# Mutating an antibody Fv against acyl carrier protein

The target, acyl carrier protein from Enterobacterales: MDKLKELLTEVFGVPENNIQDNKSLELIGLDSISIVEFQIEIERAFKIDEGKLALVNQDTLNTIKERVKVLQNV

The starting Fv: VH: EVQLVQSGAEVKKPGSSVKVSCKASGGTSIYYLISWVRQAPGQGLEWMGAILPPDGGTNYAQKFQGRVTITADESTSTAYMELSSLRSEDTAVYYCARLDFYRKALDYWGQGTLVTVSS VL: NFMLTQPHSVSESPGKTVTISCTRSSGSIKYFPIQWYQQRPGSAPTTVIYEGDKRASGVPDRFSGSIDSSSNSASLTISGLKTEDEADYYCQSSDKRTQTLIFGGGTKLTVL

Backbone model:
């Protein structure tokens, strides 16, 4: 969880006060290009196969955390 | 094998526009941006902007904001860069290049398109 | 905004080793890795190094990249220098906050 917040603040420049666990990536401030880049950074950080995370603009940090848990257990 | 093939050289008058095409022989993907980079004679490389062709999302360098438009036609695997209000300092070779999001690098480059702006 | 600073030119004899530096003015290269491109006269650039130290496919292993986080800089090292290595070399980095790519000013390598 701290890794997702670290990526958003340090790599994508998202202000900390815009980050809420149930807030969509779009509302957090990521455009379509940034969402693809965020997906890739997460896949690399959690050793998930390329393309499997499949983020969309409606995902939240909570939905992402649950999907990461599922993908890591396969 | 991926190839980026660009349209031919152009000679333009100041104040006009130019539209350069870039056809990607390996198709498009949400994991590859098409970037446009120019190089004036004897000068370095200058990034202009990029498009994510399946989505259509674009981003532009501040210097070119308002003068450059990048579009894509996914059915032909072709991206386009249009630069308006041309000036003599826009004389350059214009490259398209594919950014691989996983490698963070421009891994394939087009052959370049010389655009000459002369009065 | 940030800048990438490279030496304007470097030269060295065949068989020797040359190092080209690239310093990023702001934002850590830990988060914004450096890529290297080679451009021979009259040709489009080609990728040499990505993510600071990873060699692109087909690039000879005498080309290597390194990073120094304390100086916020990257280096391209070419050992066993050959005359065909004479080219311009550009470093490149990005800023994912603004979705921009920036190139260094380029380094002309002369092989004497």

The site is mostly helical. Its hydrophobic residues, Val11, Phe12, Ile33, Val36 and Ile40, lie among acids such as Asp31, Glu37, Glu41 and Glu43, with basic Arg44 alongside.

Antibody residues are labelled heavy-chain or light-chain and numbered sequentially along each chain; unlabelled residues are the target's. Each round mutates the reference, the best design so far. All structures and binding changes are computational predictions, not laboratory measurements.

## Round 1: heavy-chain K104L / light-chain K96M

Problem: Heavy-chain Lys104 (CDR-H3) forms a salt bridge with Glu41 near like-charged Arg44, and light-chain Lys96 (CDR-L3) touches Val11, Phe12 and Glu37. What if both turn hydrophobic?

Solution: Predicted affinity falls. Leucine rests against Arg44 and methionine keeps the old contacts, but the Glu41 bridge disappears, as does light-chain Arg97's hydrogen bond to the Glu10 backbone. This acidic surface probably favors positive charge.

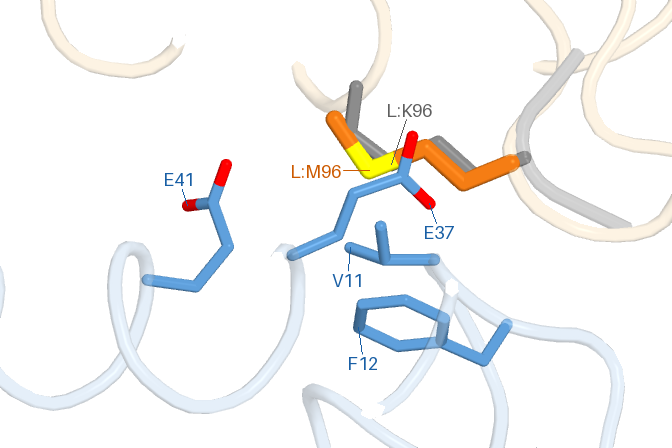
Light-chain K96M near Val11, Phe12 and Glu37, with the old side chain gray, the new orange and the target blue. Throughout, dashed lines are the polar contacts of just the one model drawn; only those that persist from model to model count as bonds in the text.

## Round 2: light-chain K96R/Q99K

Problem: In CDR-L3, light-chain Lys96 touches Glu37 without a salt bridge, and light-chain Gln99 hydrogen-bonds to Ser34. How do arginine and lysine compare?

Solution: The modelled interaction gets stronger, and both mutations enter the reference. Arginine keeps the packing and bridges to Glu37, while lysine trades Ser34 for a bridge to Asp31. Either charge pair, or both, may be responsible.

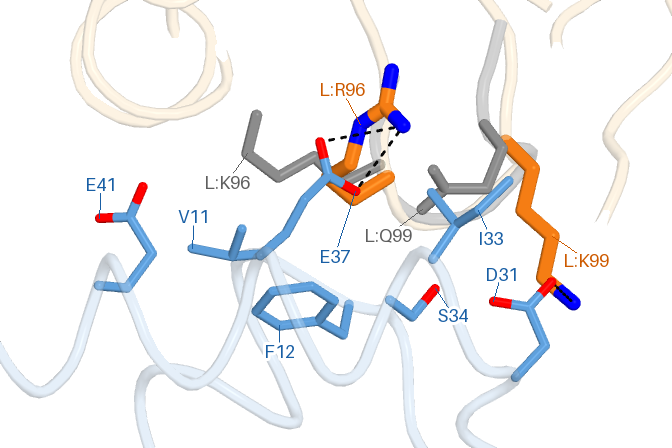
Light-chain K96R/Q99K near Asp31, Ser34 and Glu37.

## Round 3: light-chain R97F

Problem: Light-chain Arg97 (CDR-L3) lies against Phe12 and Gly13. What does an aromatic ring do here?

Solution: Predicted affinity drops sharply, although phenylalanine keeps both contacts and adds Glu10. The contacts do not explain this; a rigid ring may suit the spot poorly.

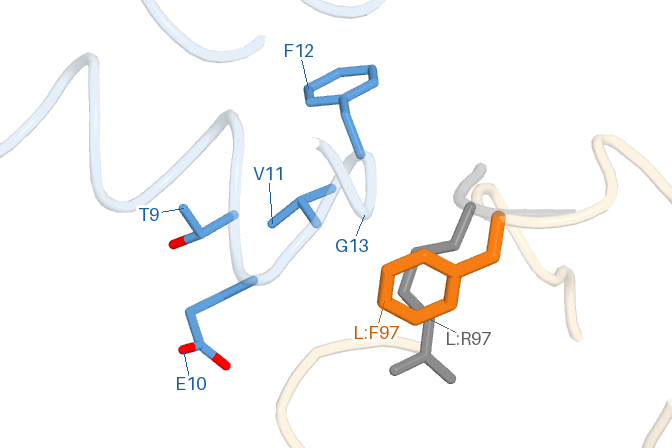
Light-chain R97F near Glu10, Phe12 and Gly13.

## Round 4: heavy-chain Y31Q / light-chain F32R

Problem: Heavy-chain Tyr31 (CDR-H1) touches Val36 and hydrogen-bonds to Gln39, while light-chain Phe32 (CDR-L1) meets Val11. What if polar chains replace both rings?

Solution: The variant is predicted to bind far worse and cannot be placed reliably on the target. Lost packing against either valine could contribute.

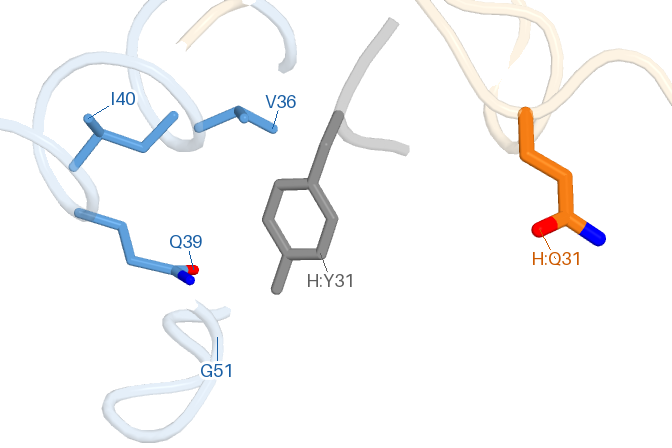
Heavy-chain Y31Q, overlaid on the reference pose, near Val36 and Gln39.

## Round 5: light-chain F32V

Problem: Light-chain Phe32 leans on Val11. How does a small hydrophobic residue fare?

Solution: It underperforms badly in silico. Valine makes no lasting contact, probably being too short, and light-chain Arg97 loses Phe12.

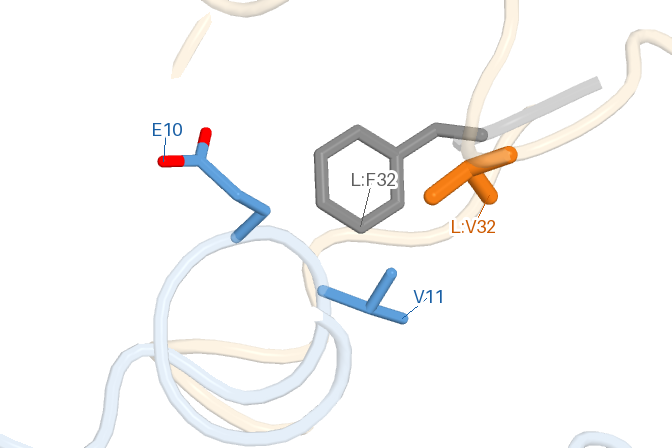
Light-chain F32V near Glu10 and Val11.

## Round 6: light-chain F32L

Problem: What if leucine replaces light-chain Phe32 against Val11?

Solution: Predicted affinity is lower. Leucine reaches Val11, yet light-chain Arg97 again loses Phe12. The loss is milder than with valine, suggesting that bulk here helps support the neighboring loop.

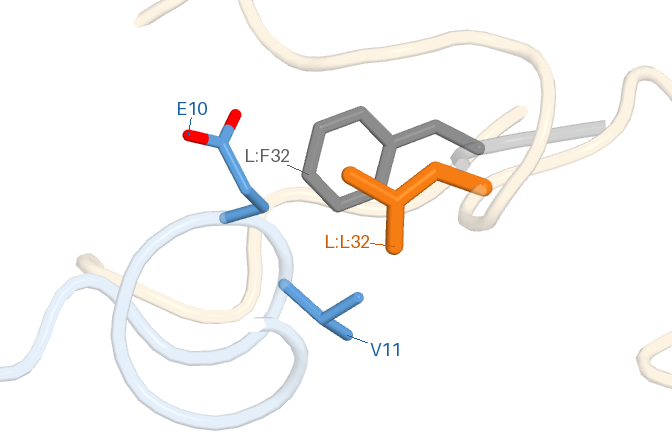
Light-chain F32L beside Glu10 and Val11.

## Round 7: heavy-chain R103K

Problem: Heavy-chain Arg103 (CDR-H3) only grazes Arg44. What follows from a swap that preserves charge?

Solution: The variant outperforms in silico and becomes the reference. Lysine has no persistent target contact, so the contacts leave the gain unexplained.

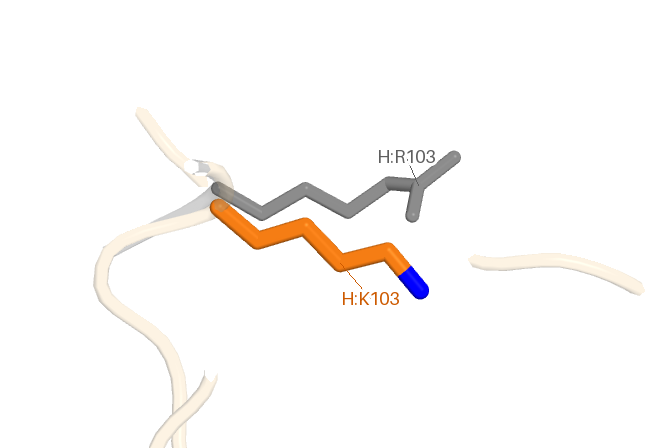
Heavy-chain R103K, with no target residue close enough to draw.

## Round 8: heavy-chain T58S

Problem: Heavy-chain Thr58 (CDR-H2) brushes Ile33. What does removing a methyl group do?

Solution: The modelled interaction gets weaker. Serine holds no contact, and heavy-chain Asn59 loses a hydrogen bond to Asp31, so threonine may help position its neighbor.

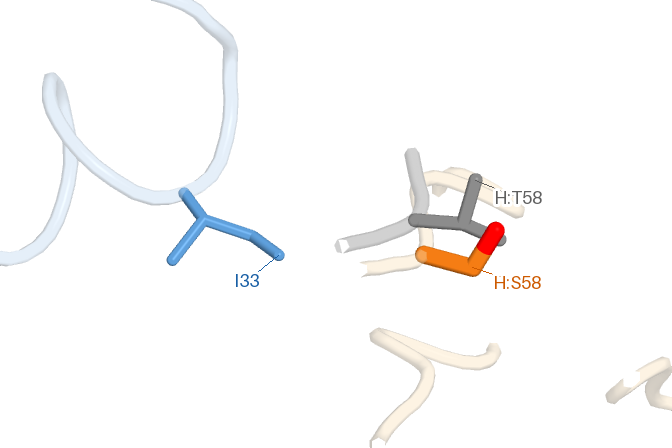
Heavy-chain T58S near Ile33.

## Round 9: heavy-chain I30Y / light-chain R97I

Problem: Heavy-chain Ile30 (CDR-H1) skims Val36, and light-chain Arg97 contacts Phe12 and Gly13. How do tyrosine and isoleucine fare?

Solution: Predicted affinity falls steeply. Tyrosine finds no stable partner, isoleucine retains only Gly13, and heavy-chain Asn59 releases Asp31. The mutations' effects cannot be separated.

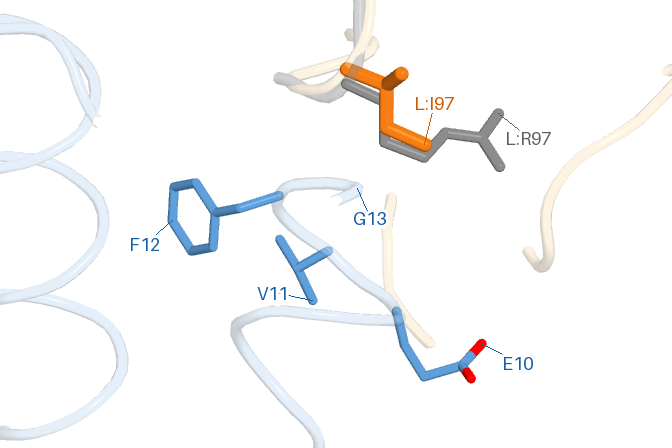
Light-chain R97I near Phe12 and Gly13.

## Round 10: heavy-chain L33F/Y102F

Problem: Heavy-chain Leu33 (CDR-H1) touches Ile33. Heavy-chain Tyr102 (CDR-H3) lies against Ile40 and Glu50 and hydrogen-bonds to Glu43, the Gly51 backbone and, through its own backbone, Arg44. What if both become phenylalanine?

Solution: The pair is predicted to bind much worse, with no dependable placement. Crowding at Ile33 or loss of the tyrosine hydroxyl could be the cause.

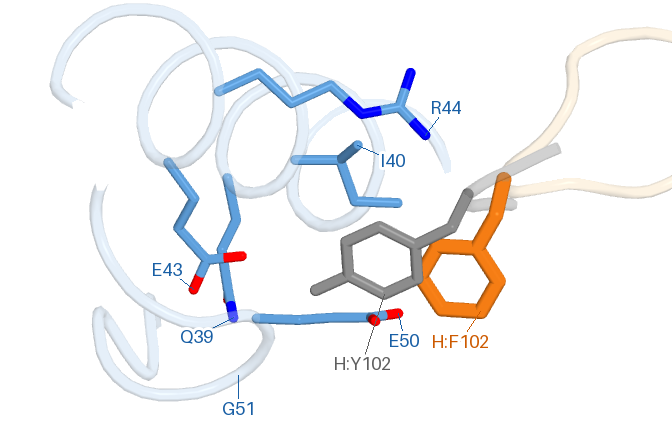
Heavy-chain Y102F near Ile40, Glu43 and Gly51.

## Round 11: heavy-chain F101M

Problem: Heavy-chain Phe101 (CDR-H3) spans Ile33, Val36, Glu37 and Ile40. What does flexible methionine change?

Solution: Predicted affinity rises, and the mutation is kept. Methionine touches only Val36 and Glu37, and light-chain Lys99 loses packing against Asp31 while retaining its bridge. Methionine may fit the helix more easily, though the contacts alone do not show why.

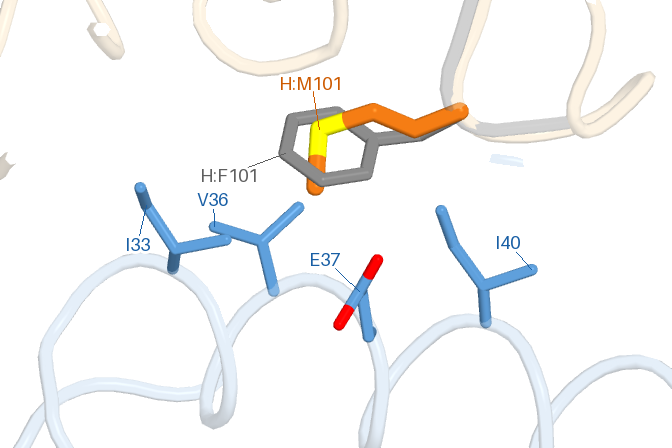
Heavy-chain F101M near Ile33, Val36, Glu37 and Ile40.

## Round 12: heavy-chain I30R

Problem: Heavy-chain Ile30 hardly reaches Val36. What does a long, charged side chain do?

Solution: Predicted affinity is about level, so the reference stands. Arginine hydrogen-bonds to Gln39 and the Leu55 backbone, perhaps only repaying the cost of shedding water.

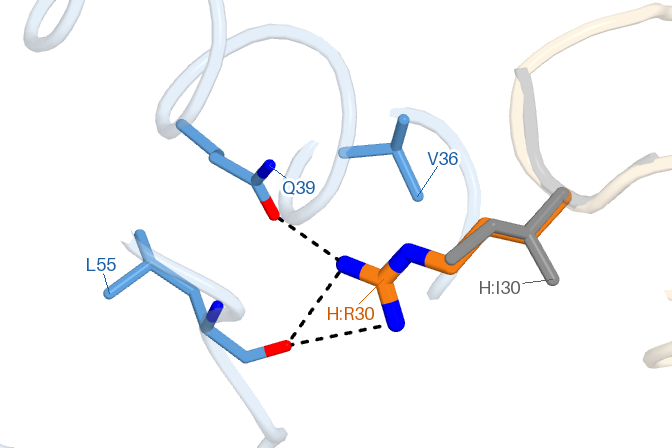
Heavy-chain I30R near Val36, Gln39 and Leu55.

## Round 13: light-chain E51R/R97V

Problem: Light-chain Glu51 (CDR-L2) bridges to Arg44. Light-chain Arg97 touches Phe12 and Gly13 and shares a backbone hydrogen bond with Val11. What if one charge reverses and the other goes?

Solution: The modelled interaction is about as strong, and neither mutation is kept. The new arginine bridges to Glu41 beside like-charged Arg44, while valine has no stable contact. Gains and losses may cancel.

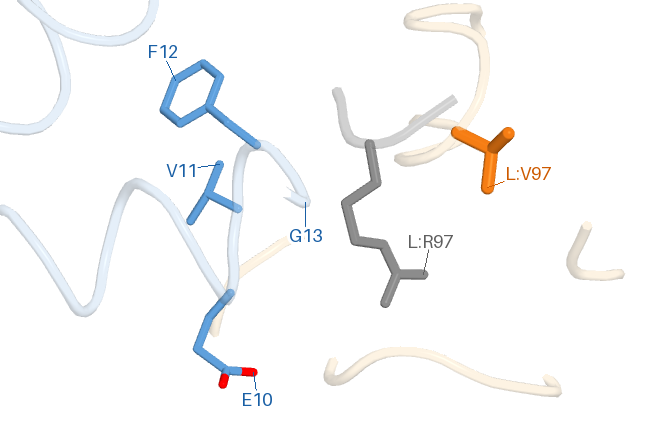
Light-chain R97V near Val11, Phe12 and Gly13.

## Round 14: heavy-chain Y102T

Problem: Heavy-chain Tyr102 engages Ile40, Glu43, Arg44, Glu50 and Gly51. How does a shorter hydroxyl-bearing residue compare?

Solution: It is predicted to bind worse. Threonine keeps only Ile40 and the backbone bond to Arg44, although heavy-chain Tyr31 picks up a bond to Gly51. Tyrosine's reach probably matters.

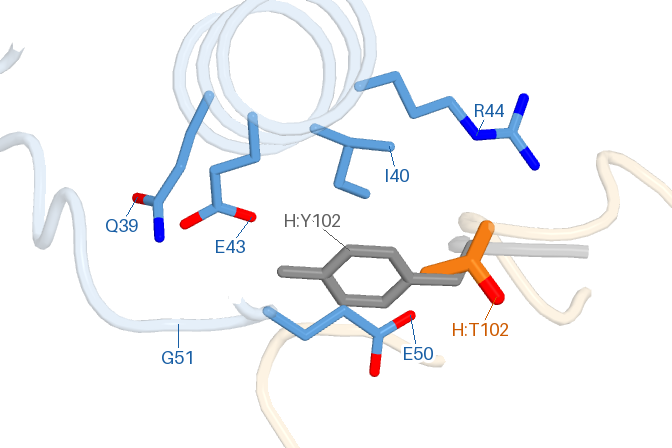
Heavy-chain Y102T near Ile40, Glu43, Arg44 and Gly51.

## Round 15: heavy-chain D55L/N59V

Problem: In CDR-H2, heavy-chain Asp55 hydrogen-bonds to Ser32, and heavy-chain Asn59 to Asp31. What if both become nonpolar?

Solution: Predicted affinity hardly moves, leaving the reference in place. Leucine grazes Ser32 and Val36, and valine settles against Ile33, possibly offsetting the lost bonds.

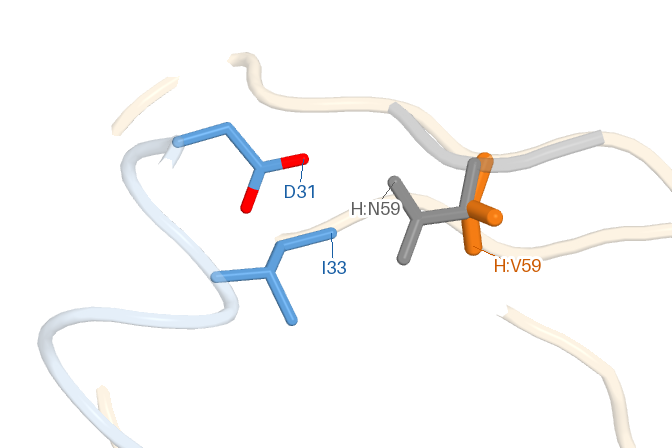
Heavy-chain N59V near Asp31 and Ile33.

## Round 16: heavy-chain M101D / light-chain R97S

Problem: Heavy-chain Met101 contacts Val36 and Glu37, and light-chain Arg97 runs along Val11 to Gly13. What do short polar replacements do?

Solution: The modelled interaction gets much weaker. Aspartate touches Ile40 but probably repels nearby Glu37, while serine makes only glancing contacts. Either could contribute.

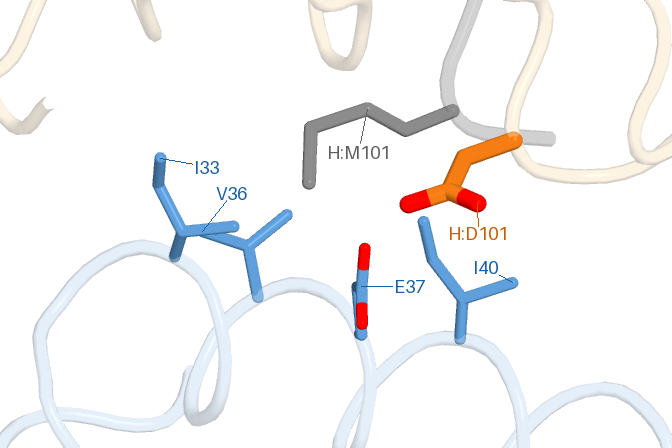
Heavy-chain M101D near Val36, Glu37 and Ile40.

## Round 17: heavy-chain Y31E/Y102W

Problem: Heavy-chain Tyr31 contacts Val36, Gln39 and Gly51, and heavy-chain Tyr102 hydrogen-bonds to Glu43 and Gly51. How do an acid and a larger ring fare?

Solution: Predicted affinity is far lower. Glutamate disengages, and tryptophan packs broadly but loses both those bonds. Extra bulk apparently cannot cover the combined losses.

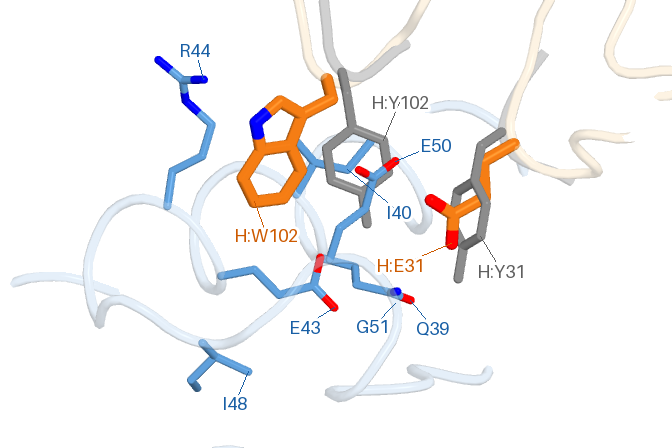
Heavy-chain Y31E/Y102W near Gln39, Ile40, Glu43 and Gly51.

## Round 18: heavy-chain G57K

Problem: Heavy-chain Gly57 (CDR-H2) lightly touches Ser32 and Ile33. What does adding lysine do?

Solution: The variant roughly ties in silico and is not kept. Lysine meets Ile33 and bridges to Asp31, but heavy-chain Asn59 loses that acid, suggesting an even exchange.

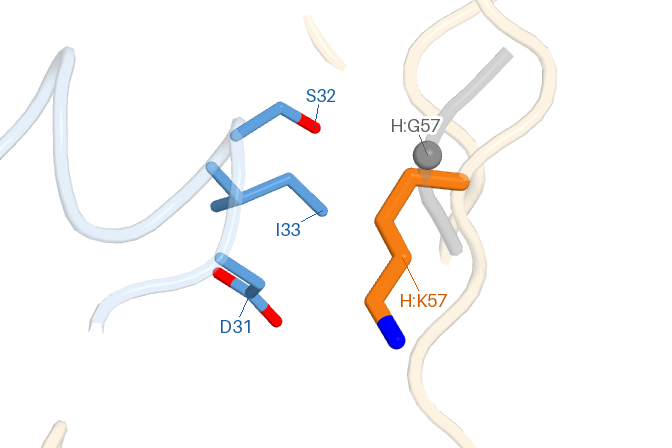
Heavy-chain G57K near Asp31, Ser32 and Ile33.

## Heavy-chain F101M/R103K with light-chain K96R/Q99K

The best design carries these four mutations and is predicted to bind far better than the start.

Its sequence: VH: EVQLVQSGAEVKKPGSSVKVSCKASGGTSIYYLISWVRQAPGQGLEWMGAILPPDGGTNYAQKFQGRVTITADESTSTAYMELSSLRSEDTAVYYCARLDMYKKALDYWGQGTLVTVSS VL: NFMLTQPHSVSESPGKTVTISCTRSSGSIKYFPIQWYQQRPGSAPTTVIYEGDKRASGVPDRFSGSIDSSSNSASLTISGLKTEDEADYYCQSSDRRTKTLIFGGGTKLTVL

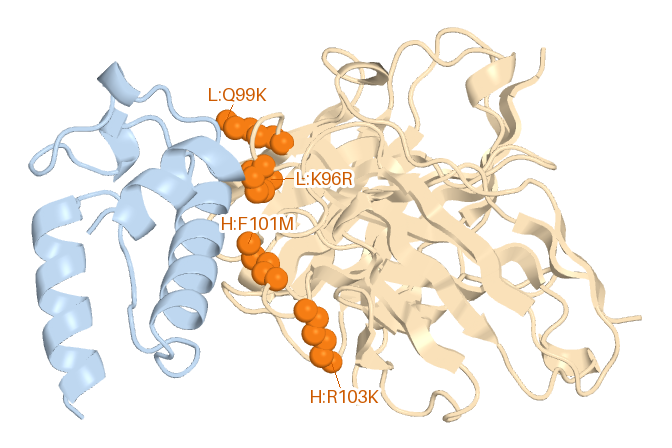
The final complex, with the target pale blue, the antibody pale orange and the mutated side chains as orange spheres.

The predictions favor hydrophobic packing bordered by well-placed positive charges. Light-chain Arg96, light-chain Lys99 and heavy-chain Lys104 pair with Glu37, Asp31 and Glu41, respectively. Methionine is preferred at heavy-chain 101, lysine at heavy-chain 103 and phenylalanine at light-chain 32. Heavy-chain 102 favors tyrosine, probably for its reach and hydroxyl. Heavy-chain Tyr31 also seems worth keeping, though it changes only in paired mutations.

The predictions discourage shrinking light-chain Phe32 or heavy-chain Tyr102 and, less certainly, placing an acid beside Glu37. Light-chain Arg97 is safest retained, since only its valine replacement, paired with light-chain E51R, breaks even. New polar contacts from heavy-chain 30 or 57 bring no clear predicted gain.